Shikimate kinase uses ATP to phosphorylate shikimate, a step on the route to the aromatic amino acids. The target here was the enzyme from Microbacterium, and the site was a broad surface of helices and loops that mixes hydrophobic and charged side chains.

The target sequence: MTKTVIFTGPMGAGKSSIGRRVAKKIGASFTDTDSVIVARHGAIATIFAEHGEDEFRRIEREVVAEALAGGGVVALGGGAVLAAETRELMRDHLVIYLDVDDTTIASRIRGAKRPLLNEEDPIEAWKRITDARRPIYEDIADVRYDTSHGPIKAVVESAAEWAQERVGTKENDDER

The starting design, a 69-residue minibinder: MDMEKVIKTVAGYPLDTAVEMLSGLTTEQVVEVLKGMKSERSQKLIILLSAQDNPAYSEEKLEKLLRSQ

Modelled complex:
């Protein structure tokens, strides 16, 4: 059995964009778990409004478990890594942590067309959420790529090379 | 979809959860949710949504629809 390649990391690190391009380069499927939830159960906001967060998190854990078992490349939704059950499953697979710094996020968000408030709460909120989660990302990751600099293409190439080397020929065969 | 209930629900969660909750809505639906909120919170959500990897929620698209009423 080949291992699944999992992209995790903070908002704006490029998990879905980079993950999709990596999947294409290594000839694998790409799954965004929030998209699967939406396809099966409808809009996430509606799930919360009608059934509550606990039901959404139960659905999320199910969808994530199925996606990881299905192989290919998987980008995890927002809070999925916070569930210990999910982190336990991730240990059986290849985890790519995409990191990005707050100054890069600020630059990417503050295009000429976006009104910015003097309060700057959104960037500080992003940083607070990311700093709280960073120990989790670092603990579960098999490899880390910094997306703060340079072309995303270089990260895609490096991650695809790293993943292709490990997915189908080396670790699974050696372990079995 | 009961948009008033959705708006109330999204408004009641932390921003990171609220951003995730908006997955699967069309850009027009996202804008309708944002219009139902206080301006400060909607601006925070626009910024965090535009940091996502979903081109449907680009700052340009969201801003255009918000302006068009």
């Amino acid at each position: 059995m080949t291992k699944t390649v999992i992209f995790t990391g903070p908002m704006g690190a490029g998990k879905s964009s980079i993950g999709r391009r990596v999947a294409k380069k290594i000839g694998a499927s790409f799954t965004d778990t929030d998209s699967v939830i939406v396809a099966r159960h409808g809009a996430i906001a509606t799930i919360f409004a009608e059934h509550g967060e606990d039901e959404f998190r139960r659905i999320e854990r199910e969808v994530v478990a199925e996606a990881l078992a299905g192989g290919g490349v998987v980008a995890l939704g927002g809070g999925a890594v916070l569930a210990a059950e999910t982190r336990e499953l991730m240990r059986d697979h290849l985890v790519i942590y995409l990191d990005v710094d707050d100054t890069t996020i600020a630059s990417r968000i503050r295009g000429a067309k976006r009104p910015l408030l003097n309060e700057e709460d959104p960037i500080e909120a992003w940083k607070r959420i990311t700093d709280a989660r960073r120990p989790i990302y670092e603990d579960i990751a098999d490899v880390r790529y910094d997306t703060s600099h340079g072309p995303i293409k270089a990260v895609v190439e490096s991650a695809a090379e790293w993943a292709q080397e490990r997915v189908g020929t080396k670790e699974n065969d050696d372990e079995r | 979809m009961d948009m008033e209930k959705v708006i109330k629900t999204v408004a009641g969660y932390p921003l990171d959860t609220a951003v995730e909750m908006l997955s699967g809505l069309t850009t027009e639906q996202v804008v309708e949710v944002l219009k139902g909120m206080k301006s400060e919170r909607s601006q925070k959500l626009i910024i965090l949504l535009s940091a996502q990897d979903n081109p449907a929620y680009s700052e340009e698209k969201l801003e255009k629809l918000l302006r068009s009423q």

All structures and binding outcomes below were computed, and none was measured.

At the start, the binder's Thr9, Tyr13, Thr17 and Met21 gathered around target Phe48, while its Asp16 and Glu20 formed salt bridges with target Arg133 and Arg57, respectively. From the binder's fourth helix, Ile47 lay against target Ile109 and Pro122, and Leu48 against target Trp126. A script made each set of changes to the working design, meaning the best one so far.

The first design combined Y13M, T17I, M21L and E40H, and was predicted to associate far less readily than the starting one. Binder Tyr13, in a loop, and Thr17 and Met21, in the second helix, had all rested on target Phe48. The variant could not be placed reliably on the target. Reshaping three neighbors of one ring may have outweighed any relief from removing binder Glu40's charge near target Glu119.

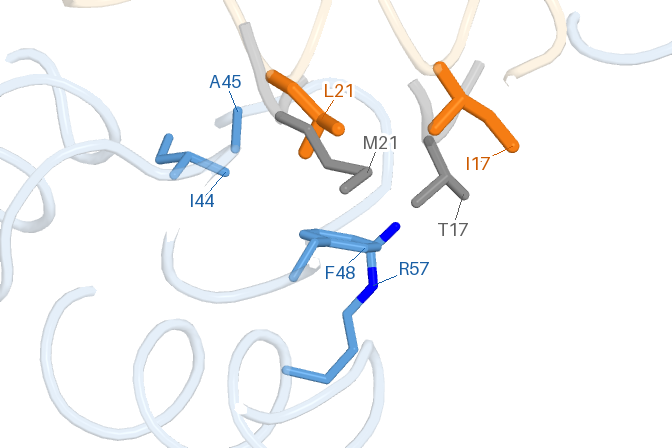
M21L and T17I near target Ile44, Ala45, Phe48 and Arg57, with old side chains in gray, new ones in orange and target residues in blue. Here and below, any dashes link polar atoms that lie close in one sampled model; the text counts only contacts that most of the models share.

With Y13M and Q43W, the modelled bond with the target was far weaker than in the working design. Binder Tyr13 had touched target Phe48 and Glu53, whereas Gln43, in the fourth helix, had no regular partner. No dependable pose emerged, so either the lost aromatic ring or the bulky new tryptophan could have been responsible.

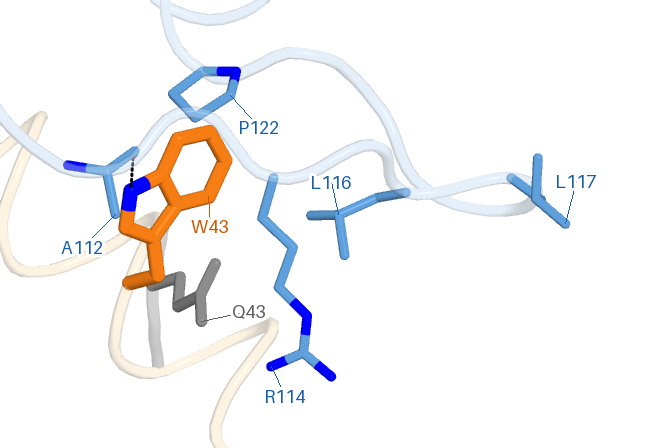
Q43W beside target Ala112, Arg114, Leu116, Leu117 and Pro122.

For M21L with E59K, predicted affinity declined sharply. Binder Met21 had fitted against target Ile44, Ala45 and Phe48, with a backbone hydrogen bond to Ala45, while Glu59, in the fifth helix, only grazed the target. Branched leucine may fit poorly where flexible methionine lay, but the variant's placement was uncertain and the charge reversal could also have mattered.

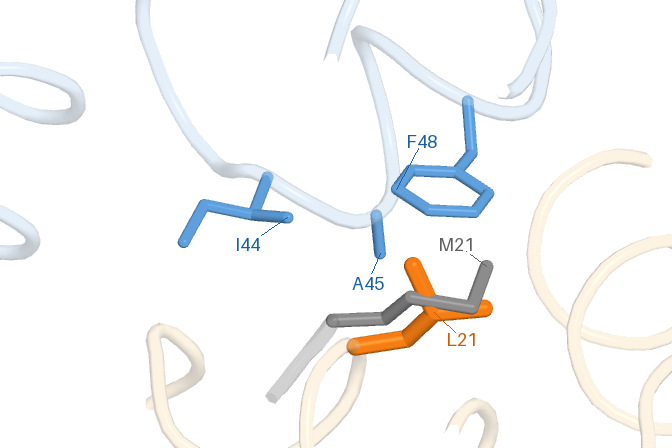
M21L with target Ile44, Ala45 and Phe48.

The design carrying I47T, L48I, S50P and E60T showed poorer predicted binding. Binder Thr47 kept the contacts with target Ile109 and Pro122, but Ile48 lay on target Met11 instead of Trp126. Neither Pro50 nor Thr60 of the binder made a lasting contact. Leaving the tryptophan was one plausible cost, and putting a helix-disrupting proline in the fourth helix was another.

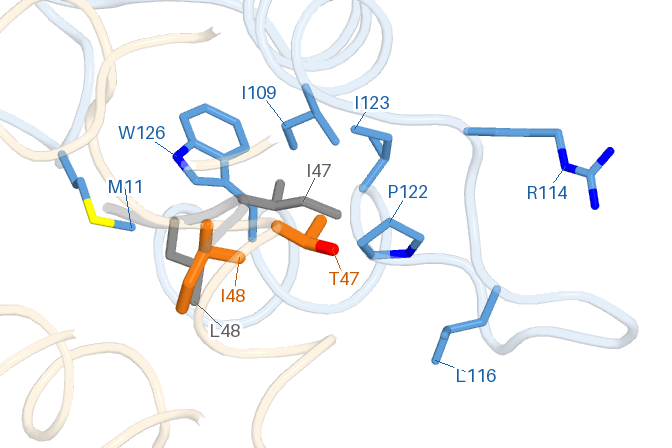
I47T and L48I among target Met11, Ile109, Pro122 and Trp126.

For T9S with E60Q, the computed verdict was that they made little difference, and the working design stayed as it was. In the binder's first helix, Ser9 kept target Ala49 but, lacking threonine's methyl group, no longer reached target Phe48. Binder position 60 remained unengaged. Elsewhere, binder Val6 gained contact with target Ala45, perhaps offsetting small losses at binder Lys5 and Met21.

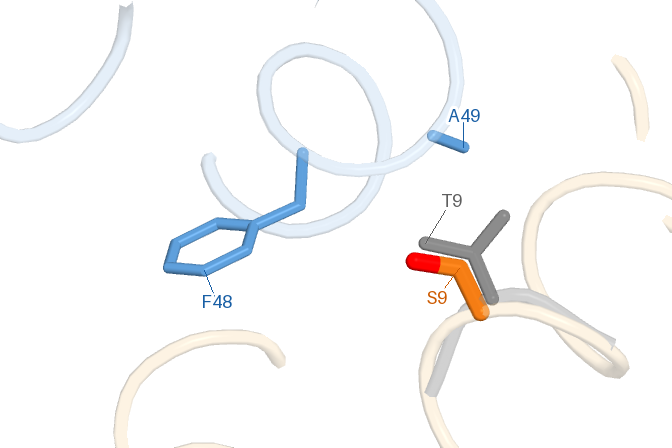
T9S next to target Phe48 and Ala49.

The binder was next changed by K5N and T9M, and what followed was a predicted impairment. Binder Lys5 had leaned on target Ala49 and hydrogen-bonded to its backbone, but the shorter Asn5 hardly reached it. Met9 kept threonine's partners, target Phe48 and Ala49. The lost hydrogen bond is an incomplete explanation, since the previous design lost it at no clear cost.

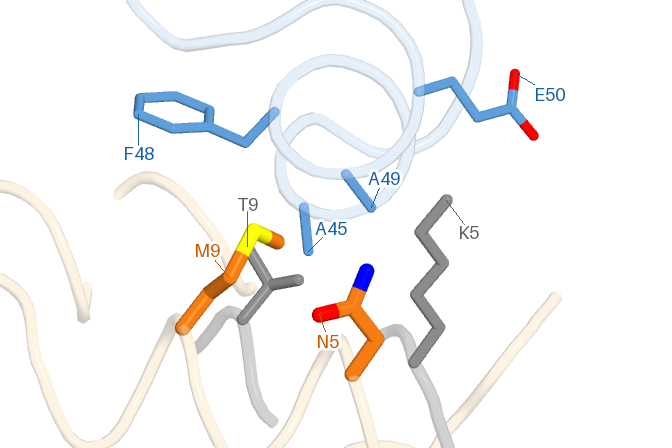
T9M and K5N near target Ala45, Phe48, Ala49 and Glu50.

A design with T9W, M21V, A51S and E60D was predicted to associate much less readily than the working design. It had no convincing position on the target. Binder Thr9 and Met21 had both bordered target Phe48, so enlarging one and shortening the other may have spoiled that fit. Binder Ala51, which had sat against target Gly12 and Ile109, was another possible weak point.

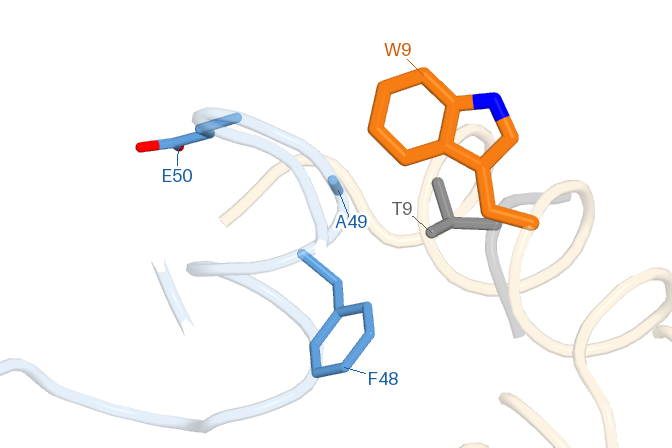
T9W, with the variant laid onto the earlier design's pose, beside target Phe48, Ala49 and Glu50.

In the V10D and E63L variant, the bond with the target was computed to be much weaker. Binder Val10 had only brushed target Ala45, binder Glu63 had no consistent partner, and the variant gave no trustworthy pose, so contacts do not explain the result. A charged aspartate in place of valine may have disturbed the first helix's packing within the binder.

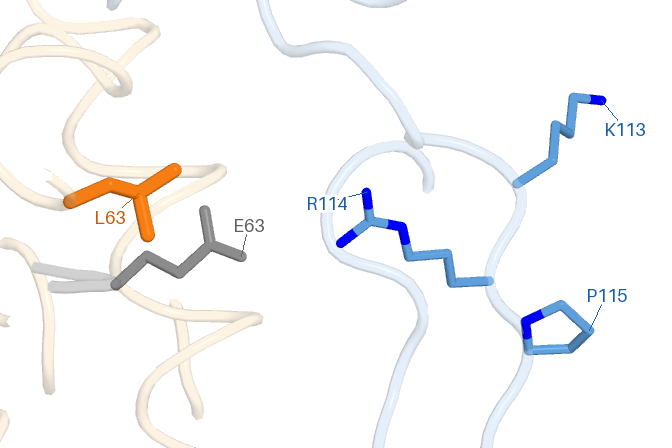
E63L near target Lys113, Arg114 and Pro115.

For Q52E with E59R, predicted affinity held roughly steady, and the pair was not kept. In the fourth helix, binder Glu52 met target Met11, where glutamine had made no stable contact. Binder Arg59, like the glutamate before it, only skimmed the area around target Ile109, suggesting that charge there mattered little in this pose.

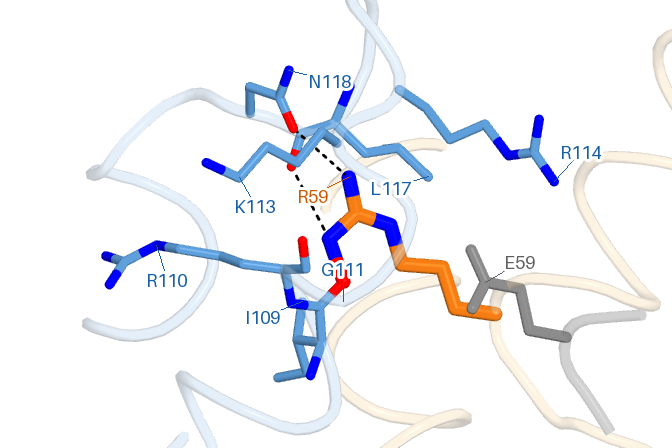
E59R alongside target Ile109, Arg110, Gly111 and nearby residues.

The V6I and L48F variant showed better predicted binding and became the working design. Binder Leu48 had touched only target Trp126, but the phenylalanine replacing it also reached target Met11, Pro122, Ala125 and Ile129. A broad aromatic ring probably filled this hydrophobic patch more completely. Binder Ile6 stayed at the fringe, near target Ala45, Thr46 and Ala49, although neither change was tested alone.

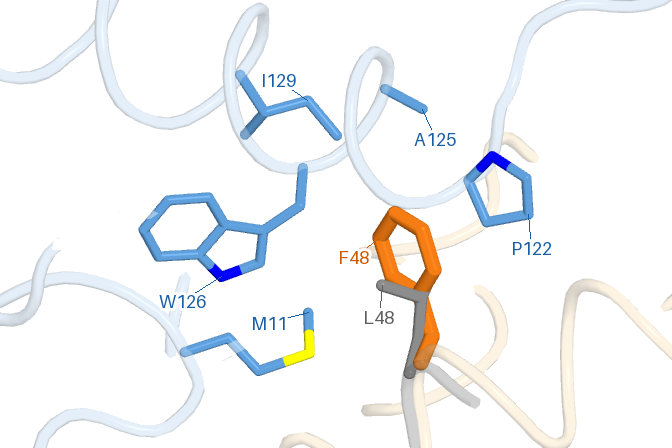
L48F among target Met11, Pro122, Ala125, Trp126 and Ile129.

On that background came Y13V and E40L, and the computed verdict was strongly detrimental. Binder Glu40 had lain against target Leu116 and near the like-charged Glu119, so leucine looked chemically reasonable there. Yet the complex could not be modelled with confidence. Valine may have been too small to replace binder Tyr13 against target Phe48 and Glu53.

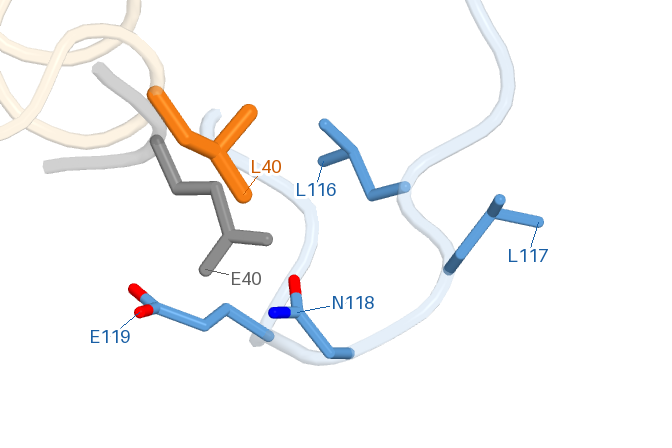
E40L beside target Leu116, Leu117, Asn118 and Glu119.

Changing the binder by I6L and K44R impaired predicted binding. Binder Leu6 settled more firmly on target Ala45 than isoleucine had. In the fourth helix, however, Lys44 had touched target Pro122 and formed a salt bridge with target Glu119, and Arg44 merely rested against that glutamate. Keeping the charge apparently did not preserve the geometry.

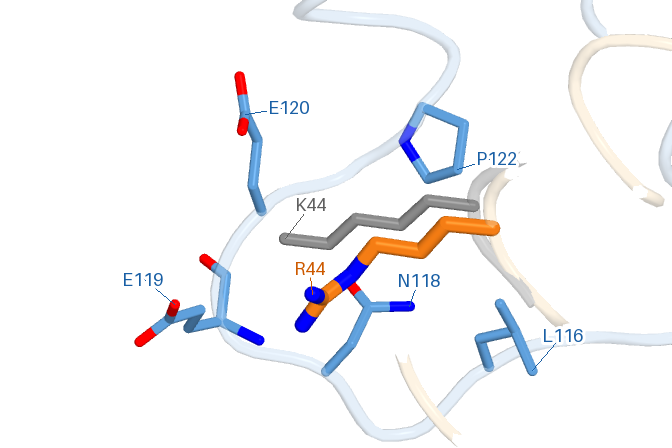
K44R near target Leu116, Glu119, Glu120 and Pro122.

With Y13A, D16A, S23K and S50V, the binder was expected to associate less readily than the working design. Its loop residue Lys23 added a salt bridge to target Asp34, and its Val50 sat more closely on target Ile109. However, binder Ala13 lost the tyrosine's contacts, Ala16 lost the bridge to target Arg133, and the unchanged Glu20 lost its bridge to target Arg57. The losses seem to have outweighed the gains.

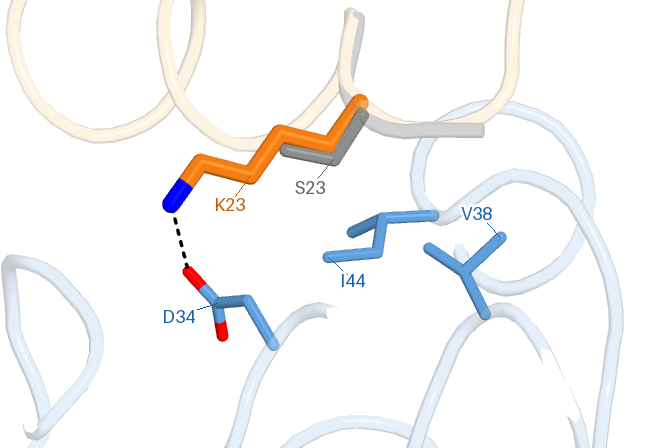
S23K with target Asp34, Val38 and Ile44.

In the design with M1Y, T9Q, F48W and D53L, the modelled bond was far weaker. Binder Trp48 kept the phenylalanine's partners and added a hydrogen bond to the backbone of target Pro122, while binder Tyr1 gained a hold on target Thr46. The cost may have lain elsewhere: binder Gln9 no longer touched target Phe48, and nonpolar Leu53 gave up aspartate's hydrogen bond to target Ser17.

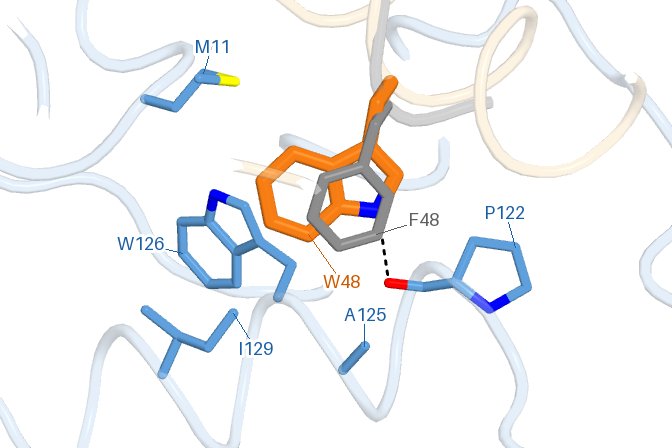
F48W among target Met11, Pro122, Ala125, Trp126 and Ile129.

For E20Q, S39N, S42T and Q52E, predicted affinity improved greatly, and all four were kept. Binder Glu20 had paired with target Arg57 while sitting close to the negative Asp34 and Glu60. Neutral Gln20, whose amide both donates and accepts hydrogen bonds, bonded to all three, plausibly relieving repulsion. Where the binder's serines had been idle, Asn39 met target Pro115 and hydrogen-bonded to target Glu119, and Thr42 met target Pro122. Binder residue 52 moved from target Met11 to Gly12 and Gly14. The whole pose also shifted, so no single change can take the credit.

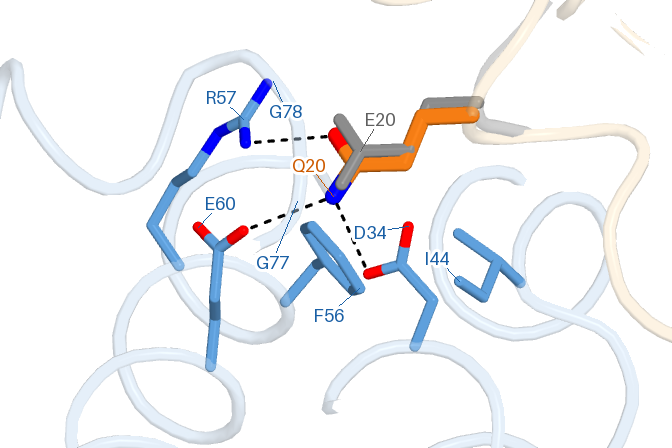
E20Q surrounded by target Asp34, Ile44, Phe56, Arg57 and Glu60.

That design was the best overall, with a confidently modelled interface and far better predicted binding than the start. It carried V6I, E20Q, S39N, S42T, L48F and Q52E.

The final sequence: MDMEKIIKTVAGYPLDTAVQMLSGLTTEQVVEVLKGMKNERTQKLIIFLSAEDNPAYSEEKLEKLLRSQ

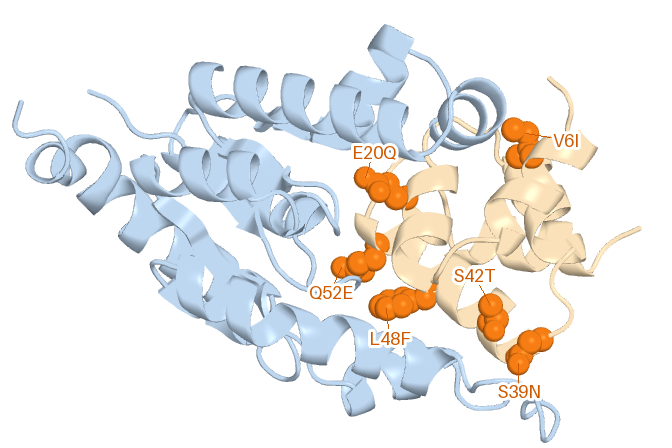
The whole final complex, with the target in pale blue, the binder in pale orange and side chains that differ from the start as orange spheres.

The predictions favored a binder that enclosed target Phe48 with Tyr13, Thr17, Met21 and a small side chain at position 9. At the charged cluster of target Asp34, Arg57 and Glu60, they favored a neutral hydrogen-bonding glutamine at binder position 20, with binder Asp16 paired to target Arg133 nearby. Binder Asn39 and Thr42 supplied modest polar side chains for the stretch from target Pro115 to Pro122.

They also favored hydrophobic cover for target Met11, Ile109, Pro122 and Trp126, though its source depended on the pose. In the final complex, binder Phe48 had moved to target Ile105 and Arg108. Binder Leu15 and Leu49 covered Met11 and Trp126, while binder Leu45 and Arg41 covered Ile109 and Pro122, the arginine also pairing with target Asp121.

Because changes always came in groups, the warnings are inferences. Every design that replaced binder Tyr13 or Met21 was predicted to bind worse, making those the clearest changes to avoid. On thinner evidence, the predictions also argued against a proline in the binder's fourth helix, an aspartate in place of its Val10, and giving up established salt bridges.